# Nanobody substitutions at the sheet-and-helix face of bS6

The site is a chemical patchwork. One strand of the target offers a run of greasy side chains (phenylalanine, methionine, isoleucine), which reward close packing by other nonpolar groups. Around it lie arginines, glutamates and tyrosines, which lose their contacts with water when covered and need charged or polar partners in return. A binder has to serve both halves at once.

The target is the small ribosomal subunit protein bS6 from a member of the Chloroflexota, and the sequence used may be a single domain of it. The binder is a nanobody, a single antibody domain that makes most of its contacts through three loops, CDR1 to CDR3. Everything reported here, structures and outcomes alike, is a plausible model prediction that has not been tested by experiment.

Target sequence: MRNYELAFIADPELEEEALEELETKVKGWIESAGGTPGKFDRWGKRRLAYPIKKKSDGYYVFVNVEMPPQAGALIERNLRLSEQILRFMITLQEST

Starting nanobody sequence: EVQLVESGGGLVQPGGSLRLSCAASGFTFSDYSMSWVRQAPGKGLEWVSYISSITGGTNYADSVKGRFTISRDNSKNTLYLQMNSLRAEDTASYYCARNNFRALDFDVWGQGTLVTVSS

Co-folded model of the target and the binder:
Amino acid sequence: MRNYELAFIADPELEEEALEELETKVKGWIESAGGTPGKFDRWGKRRLAYPIKKKSDGYYVFVNVEMPPQAGALIERNLRLSEQILRFMITLQEST
Amino acid sequence: EVQLVESGGGLVQPGGSLRLSCAASGFTFSDYSMSWVRQAPGKGLEWVSYISSITGGTNYADSVKGRFTISRDNSKNTLYLQMNSLRAEDTASYYCARNNFRALDFDVWGQGTLVTVSS
């Protein structure tokens, strides 16, 4: 088990209810892969450095995940299939 | 000093191929996800492709899917972009970039290498 950060950029046009449903799906994908998701940290809508799927903004969400290393690929598979997620990144977190 | 240095750009005819390289130094390359980003003359930035540090998984912009392949060789600290079936609209400066979403996507950039596709 190691600590990771999942960052994802969601469709900026999602209403609050739809965003909550997406976060619930992401939580479920993490748990199904054997991970433990922490609190979802919504940074909110930000202007993208580059357009993604013709969107100039994106909704940034960060969540810490404790999981075994092999869980990352399973989570990335689901993230890649979601049309509401524009970009995502999983990063290994290290203590100083 | 953290550096990314691109190479392999040049002039190519439509339908042709190029392979871009990006040499990384000054950091633990294998710890970072990496992207290619391009900028056509007089236009804004366009993200092209991404490769994950933890899984090796790749993603592509729709405009390049099926034609471009991102890869990396961690033993050589090098990122690659294989570009096939090039089109005039692929003409751009191509940048190697280190991903950091908390820095609003990228925190280290190369100088760029110019790819010109002339019809």

Residues in both chains are numbered sequentially, so nanobody numbers do not follow an antibody scheme. Both proteins have a Tyr50, so the text always says which is meant.

In the starting model, the binder's Phe101 in CDR3 sat in the greasy patch, against target residues Ala7, Ile9, Phe62, Arg87, Phe88 and Met89. Beside it, Arg102 formed a salt bridge with the target's Glu5. Asp105 hydrogen-bonded to the target's Tyr60, and Phe106 packed on the target's Tyr50. From CDR2, Ile54 packed on Tyr4 and Ile90, while Ser52 and Thr55 hydrogen-bonded to Glu76 on a helix. This design was the first baseline. Each mutant was compared with the baseline of the moment and replaced it only if predicted to be better.

## L104M and F106P

The L104M, F106P form of the binder was predicted to grip the target far less tightly, so the baseline stayed as it was. Both positions are in CDR3. Leu104 had only grazed the target's Trp43, Arg46 and Ala49, while Phe106 had packed on the target's Tyr50. The model gave no reliable placement for the mutant, so its new contacts cannot be described. Proline lacks the aromatic ring that had covered Tyr50, which may have contributed, but the two substitutions were not separated.

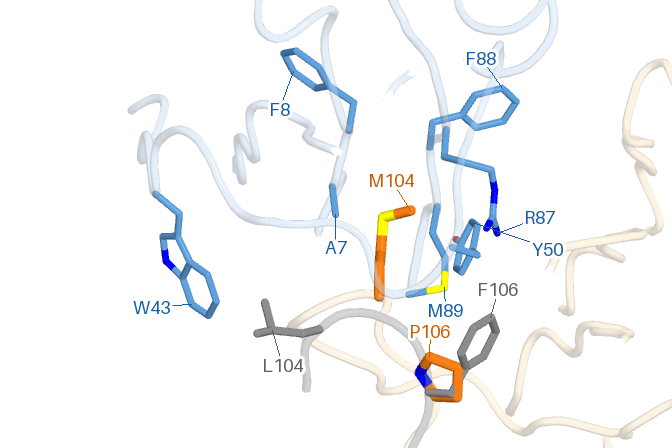
L104M and F106P laid onto the earlier design's pose, with target residues including Trp43, Tyr50 and Phe88; the old side chains are gray, the new ones orange and the target's residues blue. These views use one predicted model apiece and draw its polar contacts as dashes; the discussion ignores those that don't recur across predictions.

## F101Y and F106Y

According to the prediction, F101Y with F106Y made the binder worse at holding the target, and the baseline was kept. Each substitution added a hydroxyl group to a phenylalanine ring in CDR3. At position 101 the ring had been surrounded largely by nonpolar target side chains, including Ala7, Ile9, Phe62 and Met89. At position 106 it had packed on the target's Tyr50. No dependable pose came back for the mutant. A polar group placed among greasy neighbors at 101 is a possible cause, though the pair leaves each share unknown.

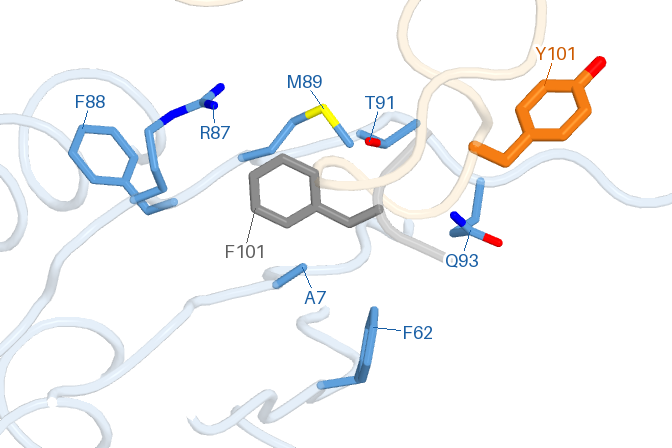
F101Y laid onto the earlier design's pose, near target residues Ala7, Phe62, Phe88 and Met89.

## D31N and F106H

In silico, the affinity of the D31N, F106H mutant improved greatly over the baseline, and it became the new baseline. In CDR1, Asp31 had made no steady contact with the target, and Asn31 only brushed Thr91. In CDR3, His106 still packed on the target's Tyr50, as Phe106 had, and also hydrogen-bonded to it. The binder's framework residues Val37 and Leu45 now packed on that same tyrosine, and the binder's own Tyr50 hydrogen-bonded to the backbone of Phe88. Histidine can combine ring packing with polarity, which suits a tyrosine, but D31N was made at the same time and may have played a part.

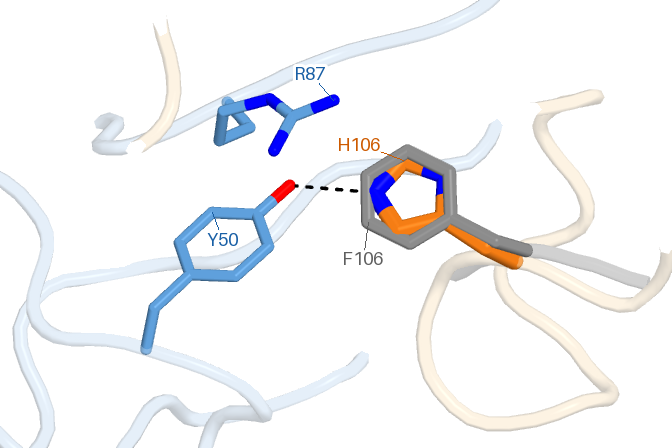
F106H, with target residues Tyr50 and Arg87.

## H106M

Against the target, H106M was predicted to make for a much worse binder, and the baseline was retained. This was a single substitution, so the effect belongs to position 106. Met106 still packed on the target's Tyr50 but lost the hydrogen bond His106 had made. Val37 and Leu45 also lost their packing there, and Asp105 moved its hydrogen bond from the target's Tyr60 to Tyr50. Methionine is flexible and nonpolar, so it probably could not replace the polar half of histidine's contact.

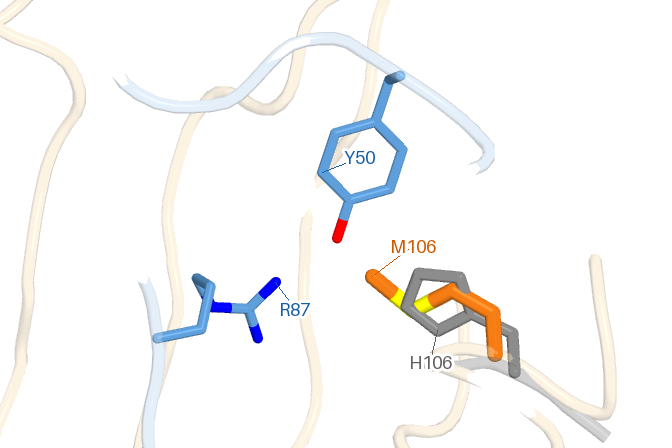
H106M, with target residues Tyr50 and Arg87.

## R102W

The R102W form of the binder was predicted to grip the target far less tightly, and the baseline did not change. Arg102, in CDR3, had formed a salt bridge with the target's Glu5 while packing on Trp43 and Phe62. The mutant had no pose firm enough to interpret. Tryptophan could in principle pack on aromatic neighbors, but it carries no positive charge for Glu5, and that is the likeliest reason for the loss.

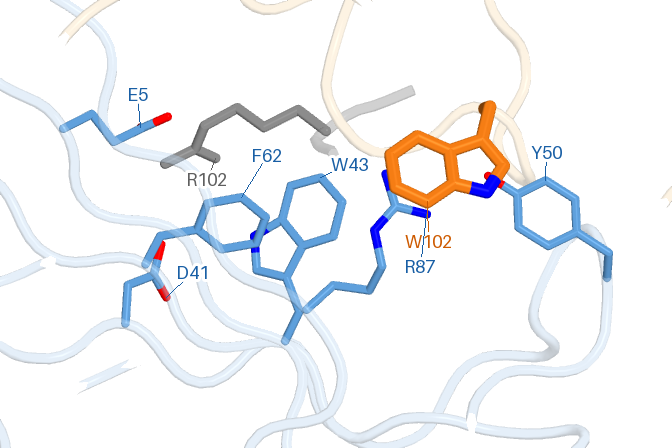
R102W laid onto the earlier design's pose, with target residues including Glu5, Trp43 and Phe62.

## S33G and T58V

According to the prediction, S33G with T58V made the binder worse at holding the target, so the baseline remained. Ser33, in CDR1, had packed on the target's Met89; Gly33, with no side chain, made no steady contact. In CDR2, position 58 grazed Arg80 both before and after. Asn99 picked up packing on Met89, but the binder's Tyr50 lost its hydrogen bond to the backbone of Phe88. The lost contacts fit the decline, although the two substitutions were not tested apart.

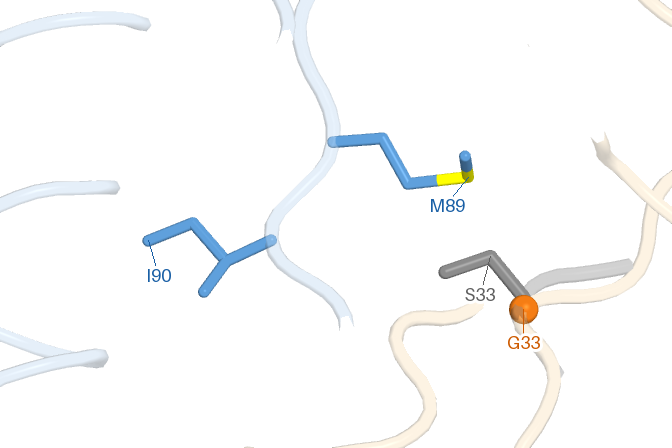
S33G, with target residues Met89 and Ile90.

## S33G and S52A

In silico, the affinity of the S33G, S52A mutant declined sharply relative to the baseline, which was kept. Gly33 again gave up the packing on Met89. In CDR2, Ser52 had hydrogen-bonded to the target's Glu76, whereas Ala52 merely brushed it. Asn99 gained packing on Met89 and Asp105 gained a hydrogen bond to the backbone of Ala49, but the binder's Tyr50 again lost its bond to the backbone of Phe88. Alanine has no hydroxyl to offer Glu76, a plausible part of the cost, but not one this pair can isolate.

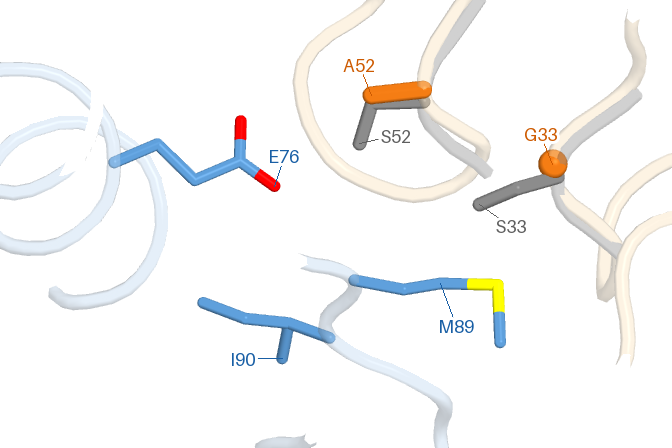
S52A and S33G, with target residues Glu76, Met89 and Ile90.

## S35I

Against the target, S35I was predicted to make for a worse binder, and the baseline stood. Ser35, in CDR1, had only skimmed the target's Arg87, while Ile35 packed on the target's Tyr50. Around it, Asn99 gained a hydrogen bond to Arg87 and packing on Met89, and the binder's Tyr50 packed on Arg87. In exchange, Ser33 lost Met89, Asp105 lost its hydrogen bond to Tyr60, and the binder's Tyr50 lost the backbone of Phe88. The bulkier, nonpolar side chain seems to have disturbed its neighbors by more than its own packing repaid.

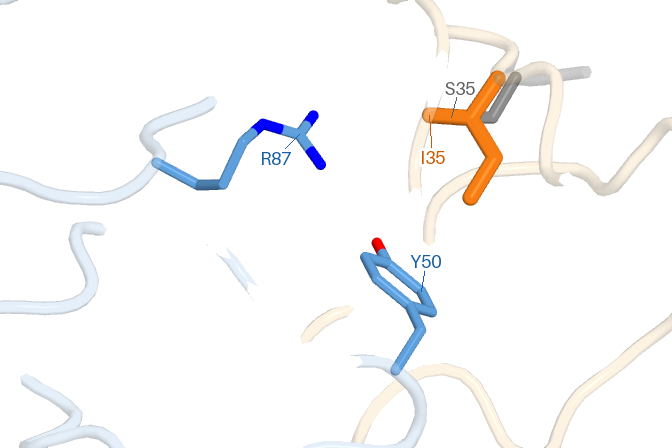
S35I, with target residues Tyr50 and Arg87.

## I54T and R102T

The I54T, R102T form of the binder was predicted to grip the target far less tightly, and it was not carried forward. Ile54, in CDR2, had packed on the target's Tyr4 and Ile90; Arg102 had held its salt bridge with Glu5. The model did not settle on a trustworthy arrangement for the mutant. Threonine is less greasy than isoleucine and, unlike arginine, uncharged, so both sites probably lost something suited to their surroundings. How much each lost is unknown.

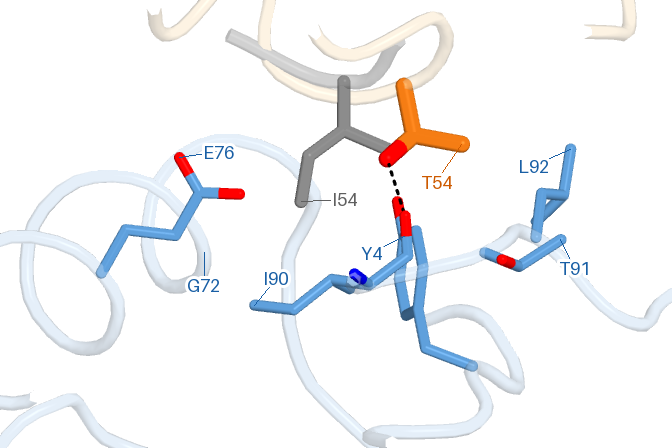
I54T, near target residues including Tyr4, Glu76 and Ile90.

## N100Y and L104I

According to the prediction, N100Y with L104I made the binder far worse at holding the target, leaving the baseline in place. Asn100, in CDR3, had only touched the edge of the target's Met89, while Leu104 had by now packed on Arg46 and Tyr60. The mutant's pose was too uncertain to read. Tyrosine is much larger than asparagine and may have fitted poorly, but isoleucine's different shape could also matter, and the contacts do not decide between them.

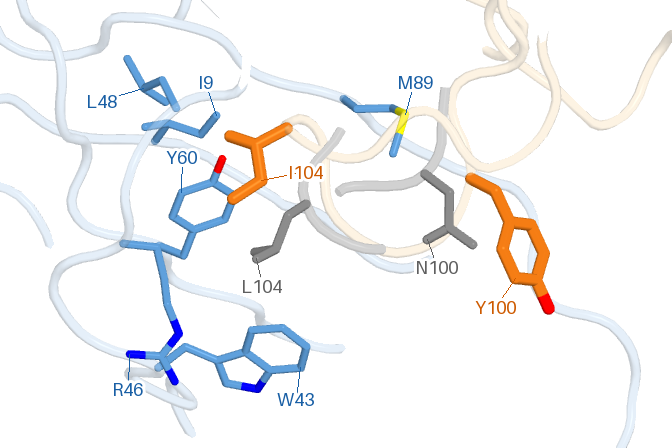
L104I and N100Y laid onto the earlier design's pose, with target residues including Arg46, Tyr60 and Met89.

## S35D

In silico, the S35D mutant's affinity was about on par with the baseline, which was therefore left unchanged. Asp35 formed a salt bridge with the target's Arg87, which Ser35 had barely met. Meanwhile the binder's Tyr50 lost its hydrogen bond to the backbone of Phe88. Opposite charges make the new pairing sensible, and the lost bond may have offset it.

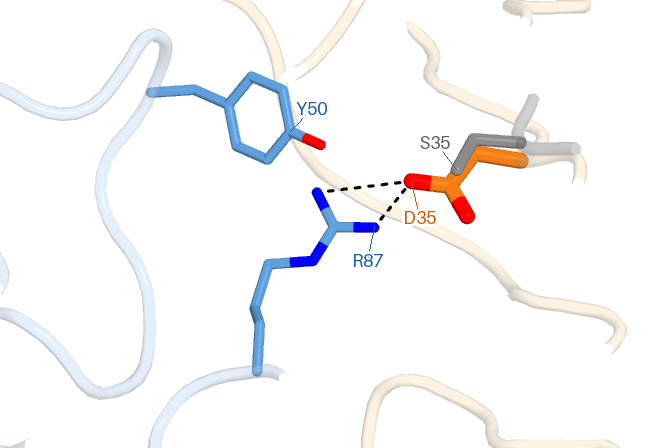
S35D, with target residues Tyr50 and Arg87.

## R102K

Against the target, R102K was predicted to make for a better binder, and it became the new baseline. Lys102 kept everything listed for Arg102: the salt bridge with the target's Glu5 and the packing on Trp43 and Phe62. Elsewhere, Asp105 gained a hydrogen bond to the backbone of Ala49, the binder's Tyr50 packed on Met89, and Ile54 packed on Glu76. Ser33 lost Met89 and Leu104 lost Arg46. Retaining the positive charge explains why the site tolerated lysine, but not clearly why lysine came out ahead.

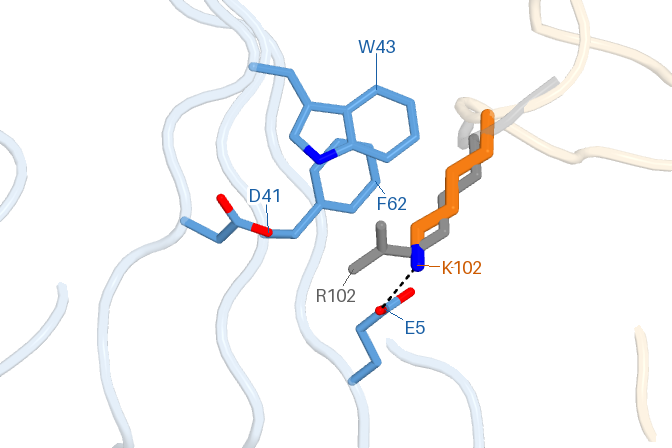
R102K, with target residues Glu5, Asp41, Trp43 and Phe62.

## I54F and D105P

The I54F, D105P form of the binder was predicted to grip the target far less tightly, so the baseline was kept. Phe54 packed on the target's Tyr4, Met67, Pro69, Gly72 and Ile90, a broader greasy contact than Ile54 had made, though it lost Glu76. Asp105 had hydrogen-bonded to Tyr60 and to the backbone of Ala49; Pro105 only grazed Tyr60 and the target's Tyr50. Proline's side chain cannot make such hydrogen bonds, so the visible loss lies at 105, but the pair does not prove that I54F was harmless.

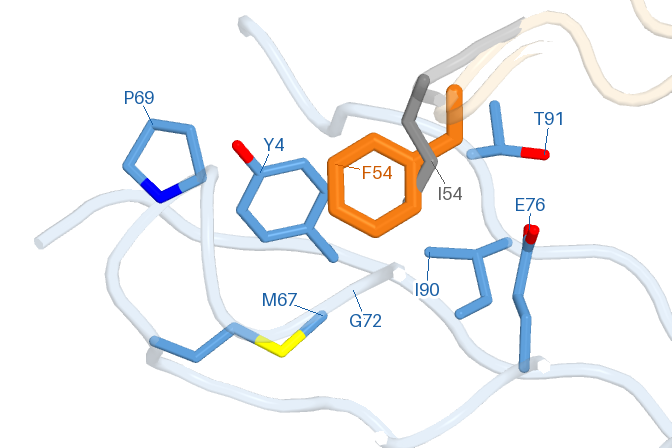
I54F, with target residues including Tyr4, Met67, Pro69 and Ile90.

## S53N and D105S

According to the prediction, S53N with D105S made the binder far worse at holding the target, and the baseline remained. In CDR2, Ser53 had skimmed Ile90 and Thr91, and Asn53 skimmed only Ile90. At position 105, both of aspartate's hydrogen bonds disappeared, and Ser105 scarcely met Ala49. Leu104 gained packing on the target's Tyr60 and a hydrogen bond to it through its own backbone. Serine is shorter than aspartate and uncharged, which may be why it failed to keep the contacts, though S53N was changed too.

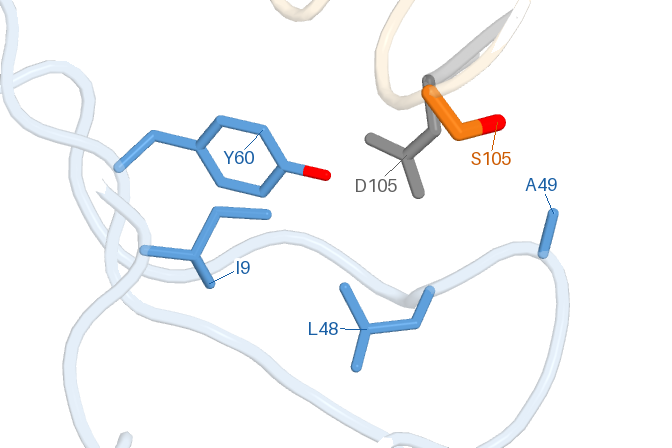
D105S, with target residues Ile9, Leu48, Ala49 and Tyr60.

## Y50S and I54G

In silico, the affinity of the Y50S, I54G mutant declined relative to the baseline, which stayed in use. Both positions are in CDR2. The binder's Tyr50 had packed on Met89, whereas Ser50 hydrogen-bonded to Arg87. Ile54 had packed on Tyr4, Glu76 and Ile90; Gly54 kept only a backbone-to-backbone hydrogen bond with Ile90. Two sizeable side chains gave way to very small ones, and the new polar contacts apparently did not make up for the lost packing.

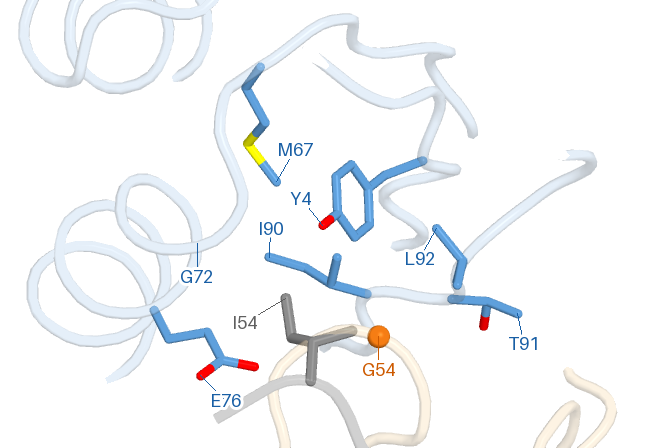
I54G, with target residues including Tyr4, Glu76 and Ile90.

## Y50F and T55S

Against the target, Y50F with T55S was predicted to make for a better binder, and it became the baseline. In CDR2, the binder's Tyr50 had packed on Met89, while Phe50 only brushed Arg87 and Phe88. Ser55 kept Thr55's hydrogen bond to the target's Glu76 and its packing on Ala73, but no longer packed on Glu76. These contacts, if anything slightly fewer, do not explain the gain, nor can it be assigned to either substitution.

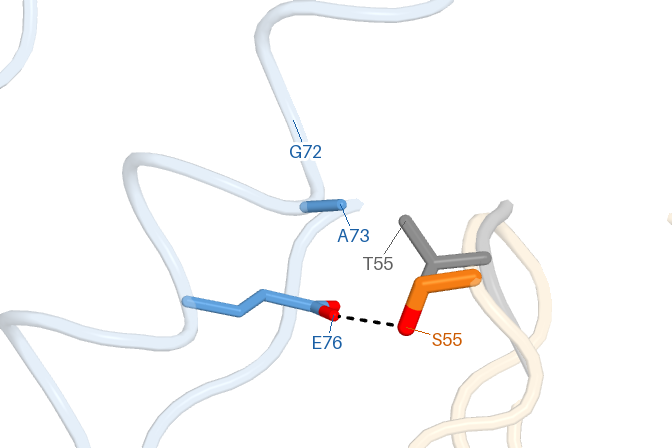
T55S, with target residues Gly72, Ala73 and Glu76.

## The final design

The last baseline is the best design overall, predicted to bind far better than the starting nanobody. It carries D31N, Y50F, R102K, T55S and F106H.

Final nanobody sequence: EVQLVESGGGLVQPGGSLRLSCAASGFTFSNYSMSWVRQAPGKGLEWVSFISSISGGTNYADSVKGRFTISRDNSKNTLYLQMNSLRAEDTASYYCARNNFKALDHDVWGQGTLVTVSS

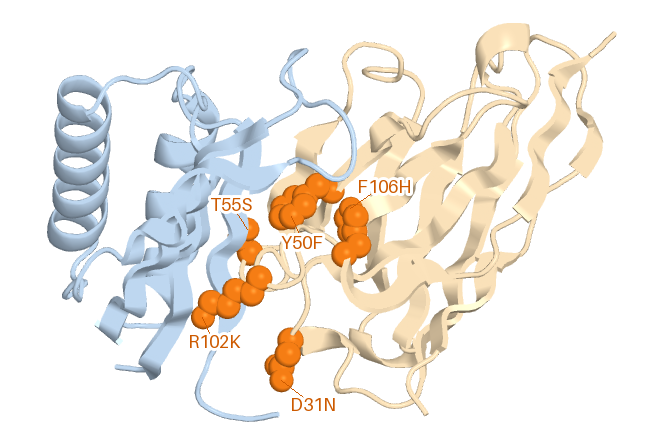
The whole final complex, with the target in pale blue, the binder in pale orange and the side chains that differ from the start as orange spheres.

## What this target wants from a binder

The predictions favor a CDR3 that does several jobs side by side. Position 101 fills the greasy patch around Phe62, Phe88 and Met89 with a phenylalanine; tyrosine was tried only alongside F106Y, so its cost there is uncertain. Position 102 needs a positive charge for the target's Glu5. Lysine was favored over arginine, and tryptophan was strongly disfavored, both in single substitutions.

Position 106 faces the target's Tyr50 and favors a side chain that both packs and hydrogen-bonds. Histidine clearly outranked methionine there; its advantage over phenylalanine is less certain because D31N came with it. At 105, aspartate reaches Tyr60 and the backbone of Ala49, and both mutants that replaced it fell far behind, though each held a second change. Leucine at 104 is best left alone on similar, equally mixed evidence.

In CDR2, small hydroxyl-bearing residues at 52 and 55 suit Glu76, with serine serving at both. Position 54 appears to want a nonpolar side chain against Tyr4 and Ile90; threonine, glycine and phenylalanine all appeared in weaker mutants, but never alone. Position 50 accepted phenylalanine in a better pair and serine in a worse one, which hints that a ring matters more than its hydroxyl.

In CDR1, serine at 33 is the safer choice over glycine. Position 35 tolerated aspartate opposite Arg87 but not bulky isoleucine. Overall, the predictions advise against removing the charge at 102, giving up the polar contacts at 105 and 106, or trimming the side chains that cover the greasy strand.